Mutations in a Nanobody Designed against Prophage CP4-57 Regulatory Protein (AlpA)

The target is the prophage CP4-57 regulatory protein (AlpA) from Vibrionaceae.

Target sequence: MFLSSPQSSLLRSAQAASVLGVSKATLYKHIQMGILPASIKMGPGSVAWLESELDAVISARIAGYSESDIKELVSQITAQRKLSFKEAK

Starting nanobody, numbered sequentially along the chain: QVQLVESGGGLVQPGGSLRLSCAASGIIGIINMGGWYRQAPGKQRELVARSLSADRTNYADSVKGRFTISRDNDKSTVYLQMNSLKPEDTAVYYCNIVSYDYVSLSWSFSWGQGTQVTVSS

The predicted pose of the binder on its target:
Amino acid sequence: MFLSSPQSSLLRSAQAASVLGVSKATLYKHIQMGILPASIKMGPGSVAWLESELDAVISARIAGYSESDIKELVSQITAQRKLSFKEAK
Amino acid sequence: QVQLVESGGGLVQPGGSLRLSCAASGIIGIINMGGWYRQAPGKQRELVARSLSADRTNYADSVKGRFTISRDNDKSTVYLQMNSLKPEDTAVYYCNIVSYDYVSLSWSFSWGQGTQVTVSS
Repeated sequence: MFLSSPQSSLLRSAQAASVLGVSKATLYKHIQMGILPASIKMGPGSVAWLESELDAVISARIAGYSESDIKELVSQITAQRKLSFKEAK
Repeated sequence: QVQLVESGGGLVQPGGSLRLSCAASGIIGIINMGGWYRQAPGKQRELVARSLSADRTNYADSVKGRFTISRDNDKSTVYLQMNSLKPEDTAVYYCNIVSYDYVSLSWSFSWGQGTQVTVSS
């Protein structure tokens, strides 16, 4: 039986925006643009962001990835969520 | 942590070929995305080739038809085969590897230290 995950791995919108250095409005705009990963539904009316996914995007930006490279990284992150669910076994 | 070691660079005549290798250690799982970038003196780092998934690759227009990116997940290695080399291909070449660690449940983002490619007569 696993206890709760470390708090640093799941972020609420205010924490996600803070880690990225943007407003909440900008966070959601960048998600719509495909340059940040979408939130994960945690339950009714409850969403969170995975810190490692945000860190990967931040690292790519610091390393000079173009917007096109960032969109492709975000696409891979999103695809991994689906693949991990189907292929975790 | 993931560490990258690049090799295969050097001095080559115009029209020659080189094969760059980027061997990764510490990968748990597979290489999810791999790429080669290059930086000439006084210029910004630019994309050369990117391997996104099984059959999806992107190339800079300047290298299409001459360069081929590939990867070998069994050896945790990304390659760049460079044919018909030109003086304008002279640069430091950097590999980048993005991988998902299914043990730590986290994404890893790594760069190599770079390998020099010089094309001159």

Every structure described here, and every gain, loss or lack of change, is a computational estimate rather than a measurement.

1. F109L is computed to be neutral, so the starting design remains the incumbent, the best design so far. In the binder's CDR3, Phe109 lies against Ser59, Ala60 and Tyr65 of the target. Leucine keeps the serine and alanine but no longer reaches Tyr65, which also loses contact with binder Asn96. New hydrogen bonds, from binder Tyr37 to the backbone of target Ala63 and from binder Ser53 to target Glu72, may offset these losses.

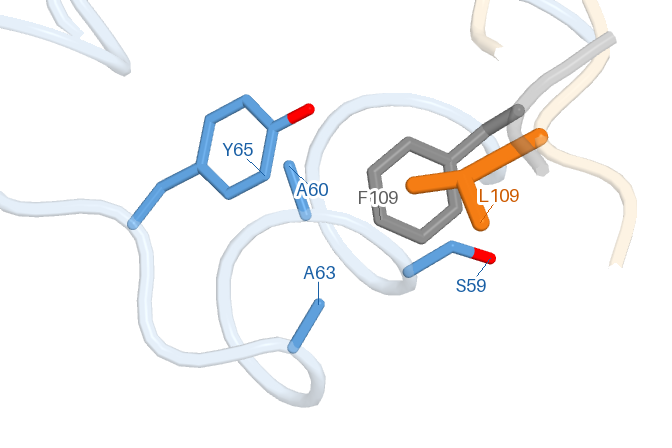
F109L beside target Ser59, Ala60, Ala63 and Tyr65, with the old side chain in gray, the new one in orange and the target's residues in blue. Throughout, dashed lines are the polar contacts of just the one model drawn; the description keeps to bonds found in a majority of the models.

2. R50Y gives a much poorer predicted binder and is discarded. Arg50, in CDR2, rests against target Asp69 and forms a salt bridge with it. Tyrosine cannot supply that charge, and its rigid ring may fit badly in place of a flexible chain. The mutant has no reliably modelled binding arrangement, so its contacts cannot confirm either explanation.

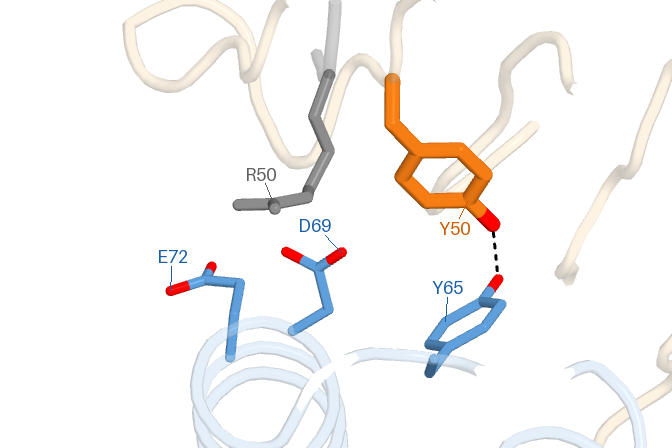
R50Y with target Tyr65, Asp69 and Glu72.

3. With R50K, predicted binding is essentially unchanged, and the incumbent stands. Lysine preserves the salt bridge to target Asp69 and also touches target Tyr65, while binder Arg56 gains a salt bridge to target Glu72. Set beside the tyrosine mutant, this suggests that position 50 needs a positive charge on a long, flexible chain, which either basic residue can provide.

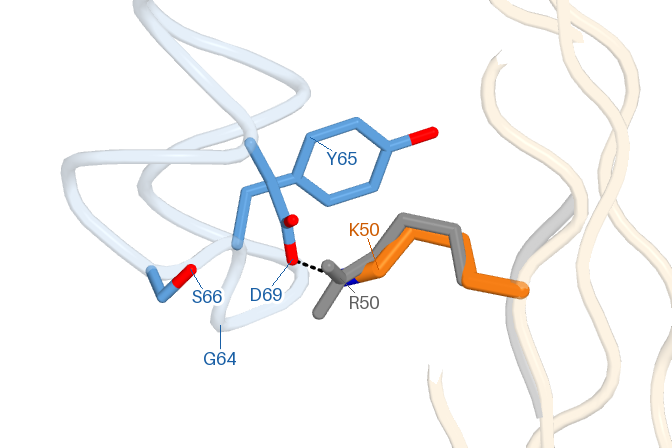
R50K near target Gly64, Tyr65, Ser66 and Asp69, with the old binder superimposed on the new pose.

4. V98I is computed to be favorable, and this mutant becomes the incumbent. Val98, in CDR3, only grazes Tyr65 and Leu73 of the target, whereas isoleucine, longer by one carbon, packs against both. Nearby contacts shift as well: binder Tyr37 meets target Ala63, binder Arg56 hydrogen-bonds to target Ser68, and binder Asn96 loses its hydrogen bond to Tyr65. The likeliest source of the gain is better filling of a hydrophobic space by a side chain that keeps valine's branched shape.

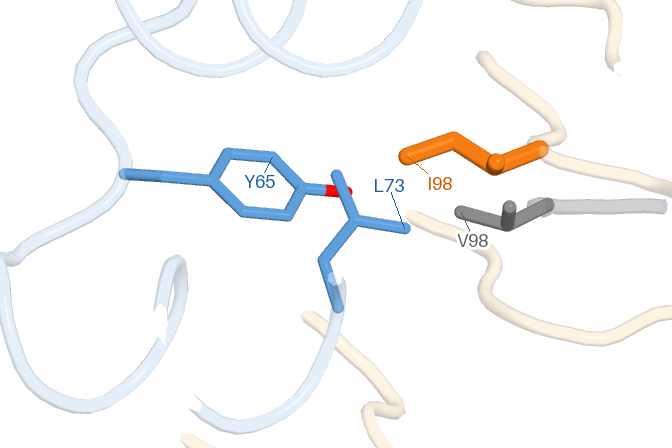
V98I with target Tyr65 and Leu73.

5. The M33Y mutant is a poorer predicted binder than the incumbent and is set aside. Met33, in CDR1, nestles against target Tyr65, Glu72 and Leu73. Tyrosine retains all of these and adds a hydrogen bond to the Leu73 backbone. However, the backbone hydrogen bond between binder Leu52 and target Gln76 disappears, as does the bond from binder Asn58 to target Asp69. The ring may be accommodated only at the expense of its neighbors.

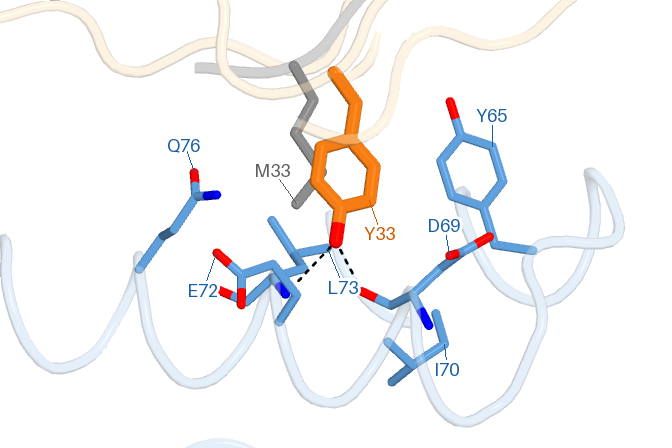
M33Y among target Tyr65, Asp69, Ile70, Glu72, Leu73 and Gln76.

6. R50G+S106G is computed to be unfavorable, and neither mutation is kept. Glycine at position 50 gives up the salt bridge to target Asp69 and the packing against target Tyr65, and binder Met33 also loses target Glu72. Position 106, in CDR3, only brushes target Ser52 with either residue. The missing salt bridge is the more plausible cause, in keeping with the other mutants at position 50, although added flexibility from Gly106 cannot be excluded.

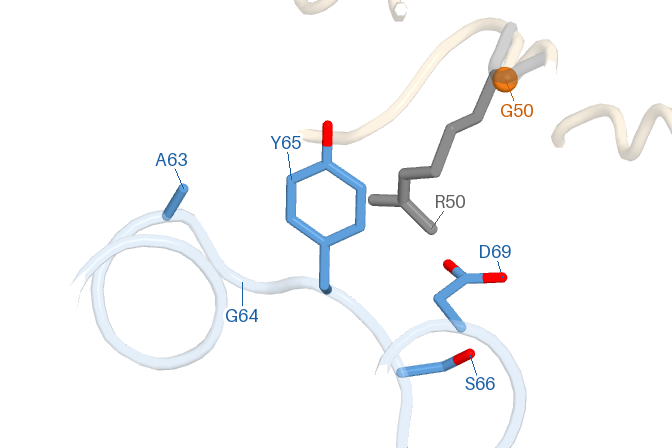
R50G with target Ala63, Gly64, Tyr65, Ser66 and Asp69.

7. F109Q yields a poorer predicted binder, leaving the incumbent in place. Of the phenylalanine's partners on the target, glutamine keeps Ser59 and loses Ala60 and Tyr65. Binder Ile98 picks up Ala60, evidently without making up the difference. Since leucine was tolerated in the starting design, the patch appears to need hydrophobic character more than an aromatic ring, and a polar amide serves it badly.

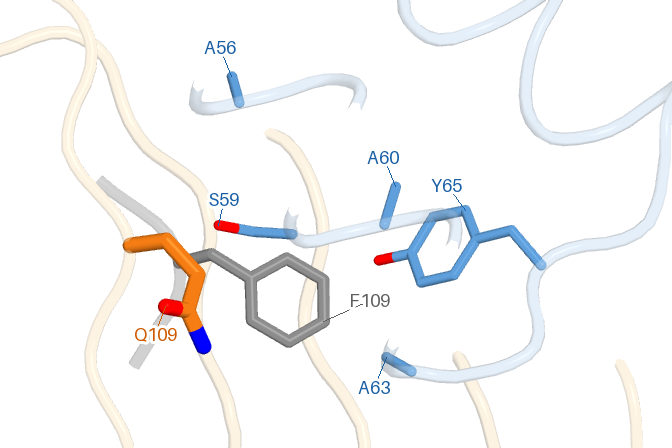
F109Q facing target Ala56, Ser59, Ala60, Ala63 and Tyr65.

8. The computed effect of M33F is unfavorable, and it is not adopted. Phenylalanine holds the methionine's contacts with target Tyr65, Glu72 and Leu73 and extends to Gln76, but binder Phe109 loses its packing against Tyr65. Both aromatic replacements thus add a local contact while costing contacts elsewhere. This points to the bulk and rigidity of the ring as the problem, rather than tyrosine's hydroxyl.

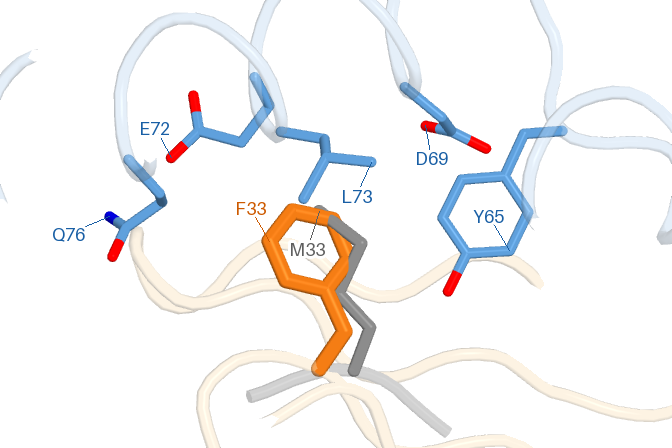
M33F with target Tyr65, Asp69, Glu72, Leu73 and Gln76.

9. N58S+W107Y makes no appreciable difference to predicted binding, and the incumbent is retained. In CDR2, Ser58 lacks the hydrogen bond that Asn58 makes to target Asp69. In CDR3, Tyr107 preserves the tryptophan's backbone hydrogen bond to target Ser52 and its packing on Ile77 and Gln80, while trading Gln76 for side-chain contact with Ser52 and Glu53. Binder Arg56 also lets go of target Ser68 and Asp69. Either aromatic residue seems workable at position 107, though opposing effects of the two mutations could be cancelling.

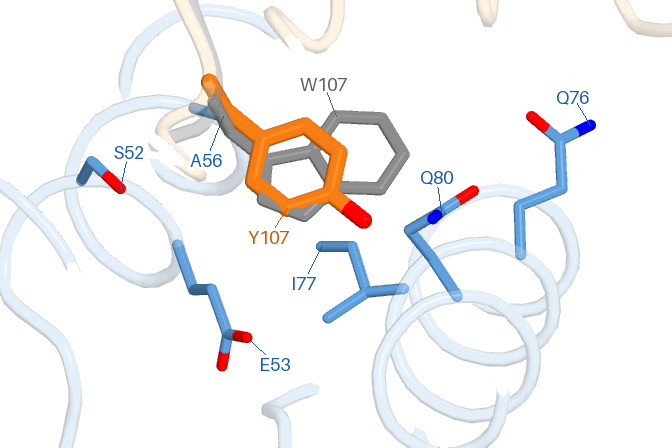
W107Y with target Ser52, Glu53, Ala56, Gln76, Ile77 and Gln80.

10. Y102P+F109W is computed to be strongly unfavorable and is dropped. Tyr102, in CDR3, packs against target Gln80 and hydrogen-bonds to it; proline makes no lasting contact and may also distort the loop. Trp109 keeps the phenylalanine's partners and reaches target Ala63, but the framework residues Tyr37 and Trp111 both lose that alanine, as though crowded out. Either mutation, or both, could account for the decline.

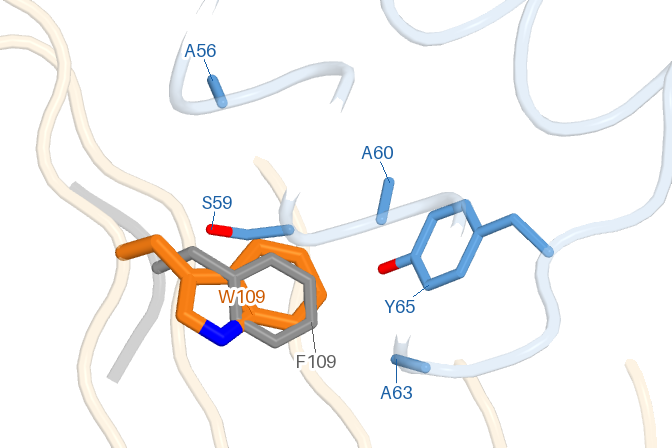
F109W against target Ala56, Ser59, Ala60, Ala63 and Tyr65.

11. L52F produces a far poorer predicted binder, so leucine stays. Leu52, in CDR2, lies against target Asp69 while a backbone hydrogen bond links it to target Gln76. Phenylalanine touches Asp69 and Glu72, but the hydrogen bond is gone. The larger ring may shift the loop's backbone, although so small a change in contacts does not fully explain so large a loss.

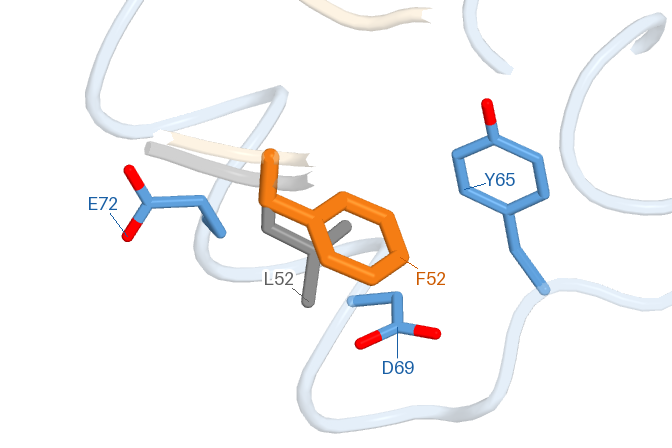
L52F with target Tyr65, Asp69 and Glu72.

12. M33P is likewise a much poorer predicted binder and is not carried forward. Proline still touches target Tyr65 but falls short of Glu72 and Leu73, and it may constrain the CDR1 backbone. Binder Leu52 and Arg56 gain packing against Glu72 without rescuing the mutant. With both aromatic rings and the compact proline disfavored, methionine probably suits this site by combining reach with a slim, adaptable shape.

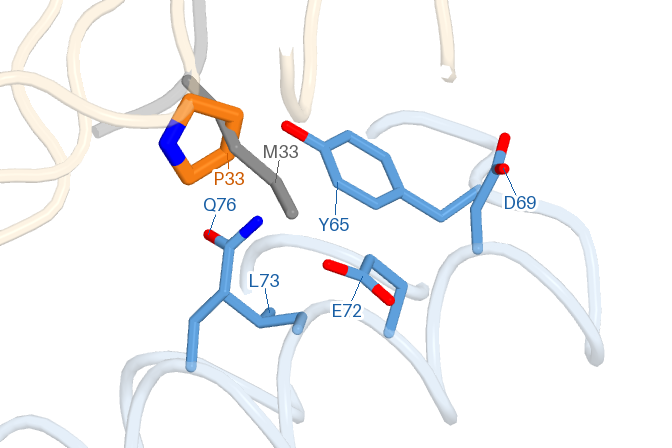
M33P near target Tyr65, Asp69, Glu72, Leu73 and Gln76.

13. For Y100I+F109L the computed effect is strongly unfavorable, and the incumbent is unchanged. Tyr100, in CDR3, packs against target Gln80 and Ser84 and hydrogen-bonds to Ser84, a bond that isoleucine's side chain cannot make. No dependable model of the complex emerges, so the new contacts are unknown. F109L alone was neutral, which casts suspicion on Y100I, but that comparison preceded V98I and the two losses may compound each other.

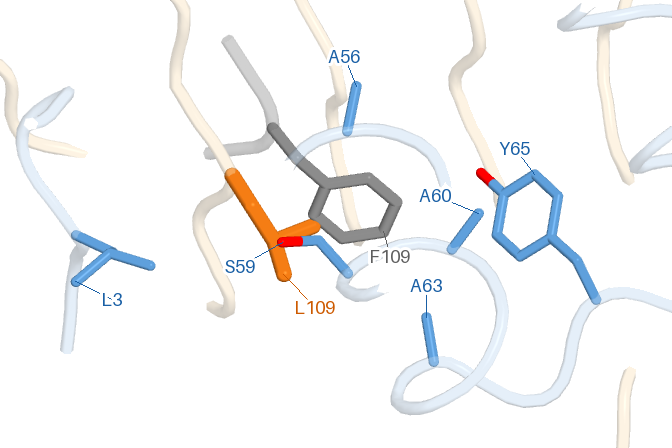
F109L with target Leu3, Ala56, Ser59, Ala60, Ala63 and Tyr65.

14. N32S+R56I is a better predicted binder and replaces the incumbent, joining V98I. In CDR1, Asn32 scarcely reaches target Gln76, whereas Ser32 hydrogen-bonds to it. In CDR2, Arg56 forms a hydrogen bond to target Ser68 and salt bridges to Asp69 and Glu72, while Ile56 merely skims Glu72. Those charged contacts are apparently dispensable, perhaps because such pairs gain little when they must compete with water. The benefit cannot be assigned to either mutation alone.

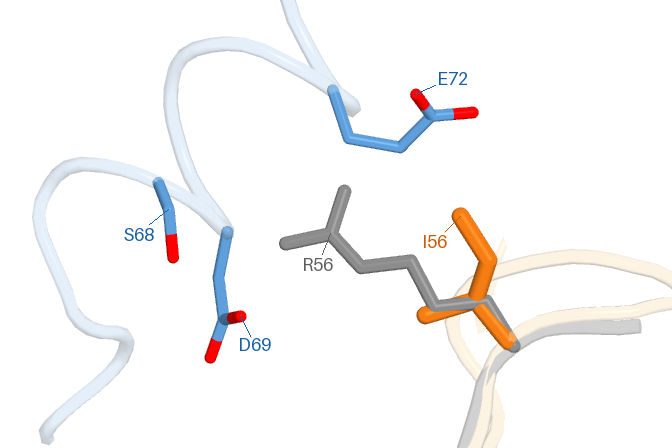
R56I with target Ser68, Asp69 and Glu72.

15. S32N+N58E is computed to be neutral, so the incumbent keeps Ser32 and Asn58. Restoring asparagine at position 32 removes the hydrogen bond to target Gln76, and Glu58 replaces a hydrogen bond to target Asp69 with a nearby negative charge. Both changes look costly, and the contacts do not readily explain the tolerance, though binder Arg50 gains a hydrogen bond to the backbone of target Ala63. The result cautions against crediting the previous gain to Ser32 alone.

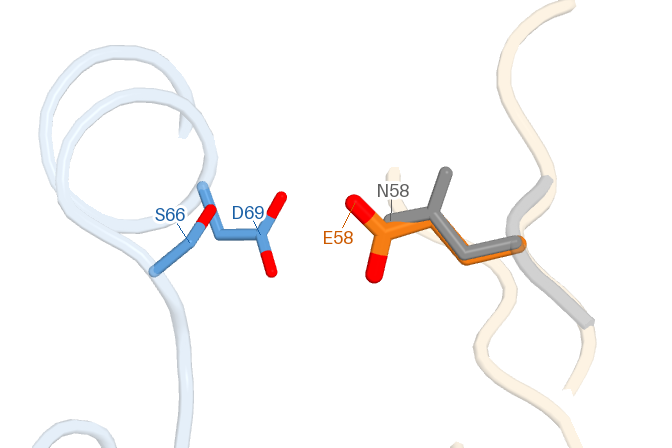
N58E beside target Ser66 and Asp69.

16. G35S is computed to be favorable and is carried into the incumbent. Gly35, in CDR1, has no persistent contact with the target, whereas serine forms a hydrogen bond to target Tyr65. No other contact is gained or lost. The hydroxyl is probably small enough to give this closely surrounded tyrosine a polar partner without displacing the binder residues packed around it.

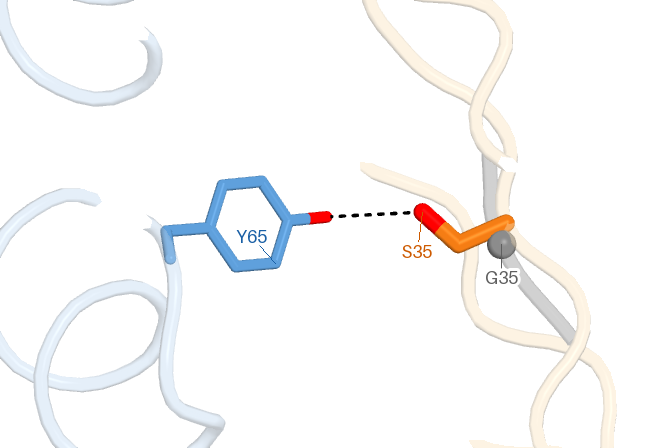
G35S with target Tyr65.

The best design overall carries N32S+G35S+R56I+V98I. It is a far better predicted binder than the starting nanobody, and its interface is modelled with confidence.

Final sequence: QVQLVESGGGLVQPGGSLRLSCAASGIIGIISMGSWYRQAPGKQRELVARSLSADITNYADSVKGRFTISRDNDKSTVYLQMNSLKPEDTAVYYCNIISYDYVSLSWSFSWGQGTQVTVSS

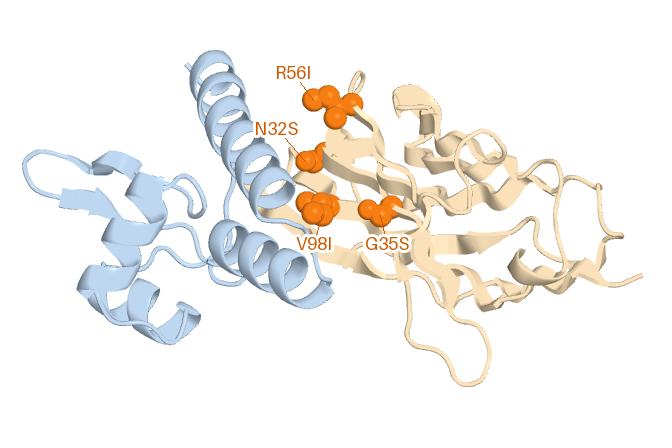
The whole final complex, with the target in pale blue, the binder in pale orange and the side chains that differ from the start as orange spheres.

The predictions favor a binder that closely surrounds the target's loop residue Tyr65 and the neighboring helical residue Leu73. On the binder, this means a flexible methionine at 33 and an isoleucine at 98 to pack against both, with Ser35 and Asn96 hydrogen-bonding to the tyrosine. Position 109 needs a hydrophobic side chain, phenylalanine or possibly leucine, over target Ser59 and Ala60, while framework Tyr37 and Trp111 meet target Ala63. Target Asp69 calls for arginine or lysine at binder position 50, whereas the charge at 56 can be spared and position 58 appears tolerant.

Along the target helix bearing Gln76, Ile77, Gln80 and Ser84, the predictions favor keeping the binder's Leu52 with its backbone hydrogen bond and an aromatic residue at 107. Tyr100 and Tyr102 are also best retained, although each was replaced only alongside another mutation. The changes to avoid are aromatic rings or proline at 33, loss of the positive charge at 50, phenylalanine at 52 and a polar residue such as glutamine at 109. Small additions that complete a contact are favored over bulky ones that gain a contact at the expense of others.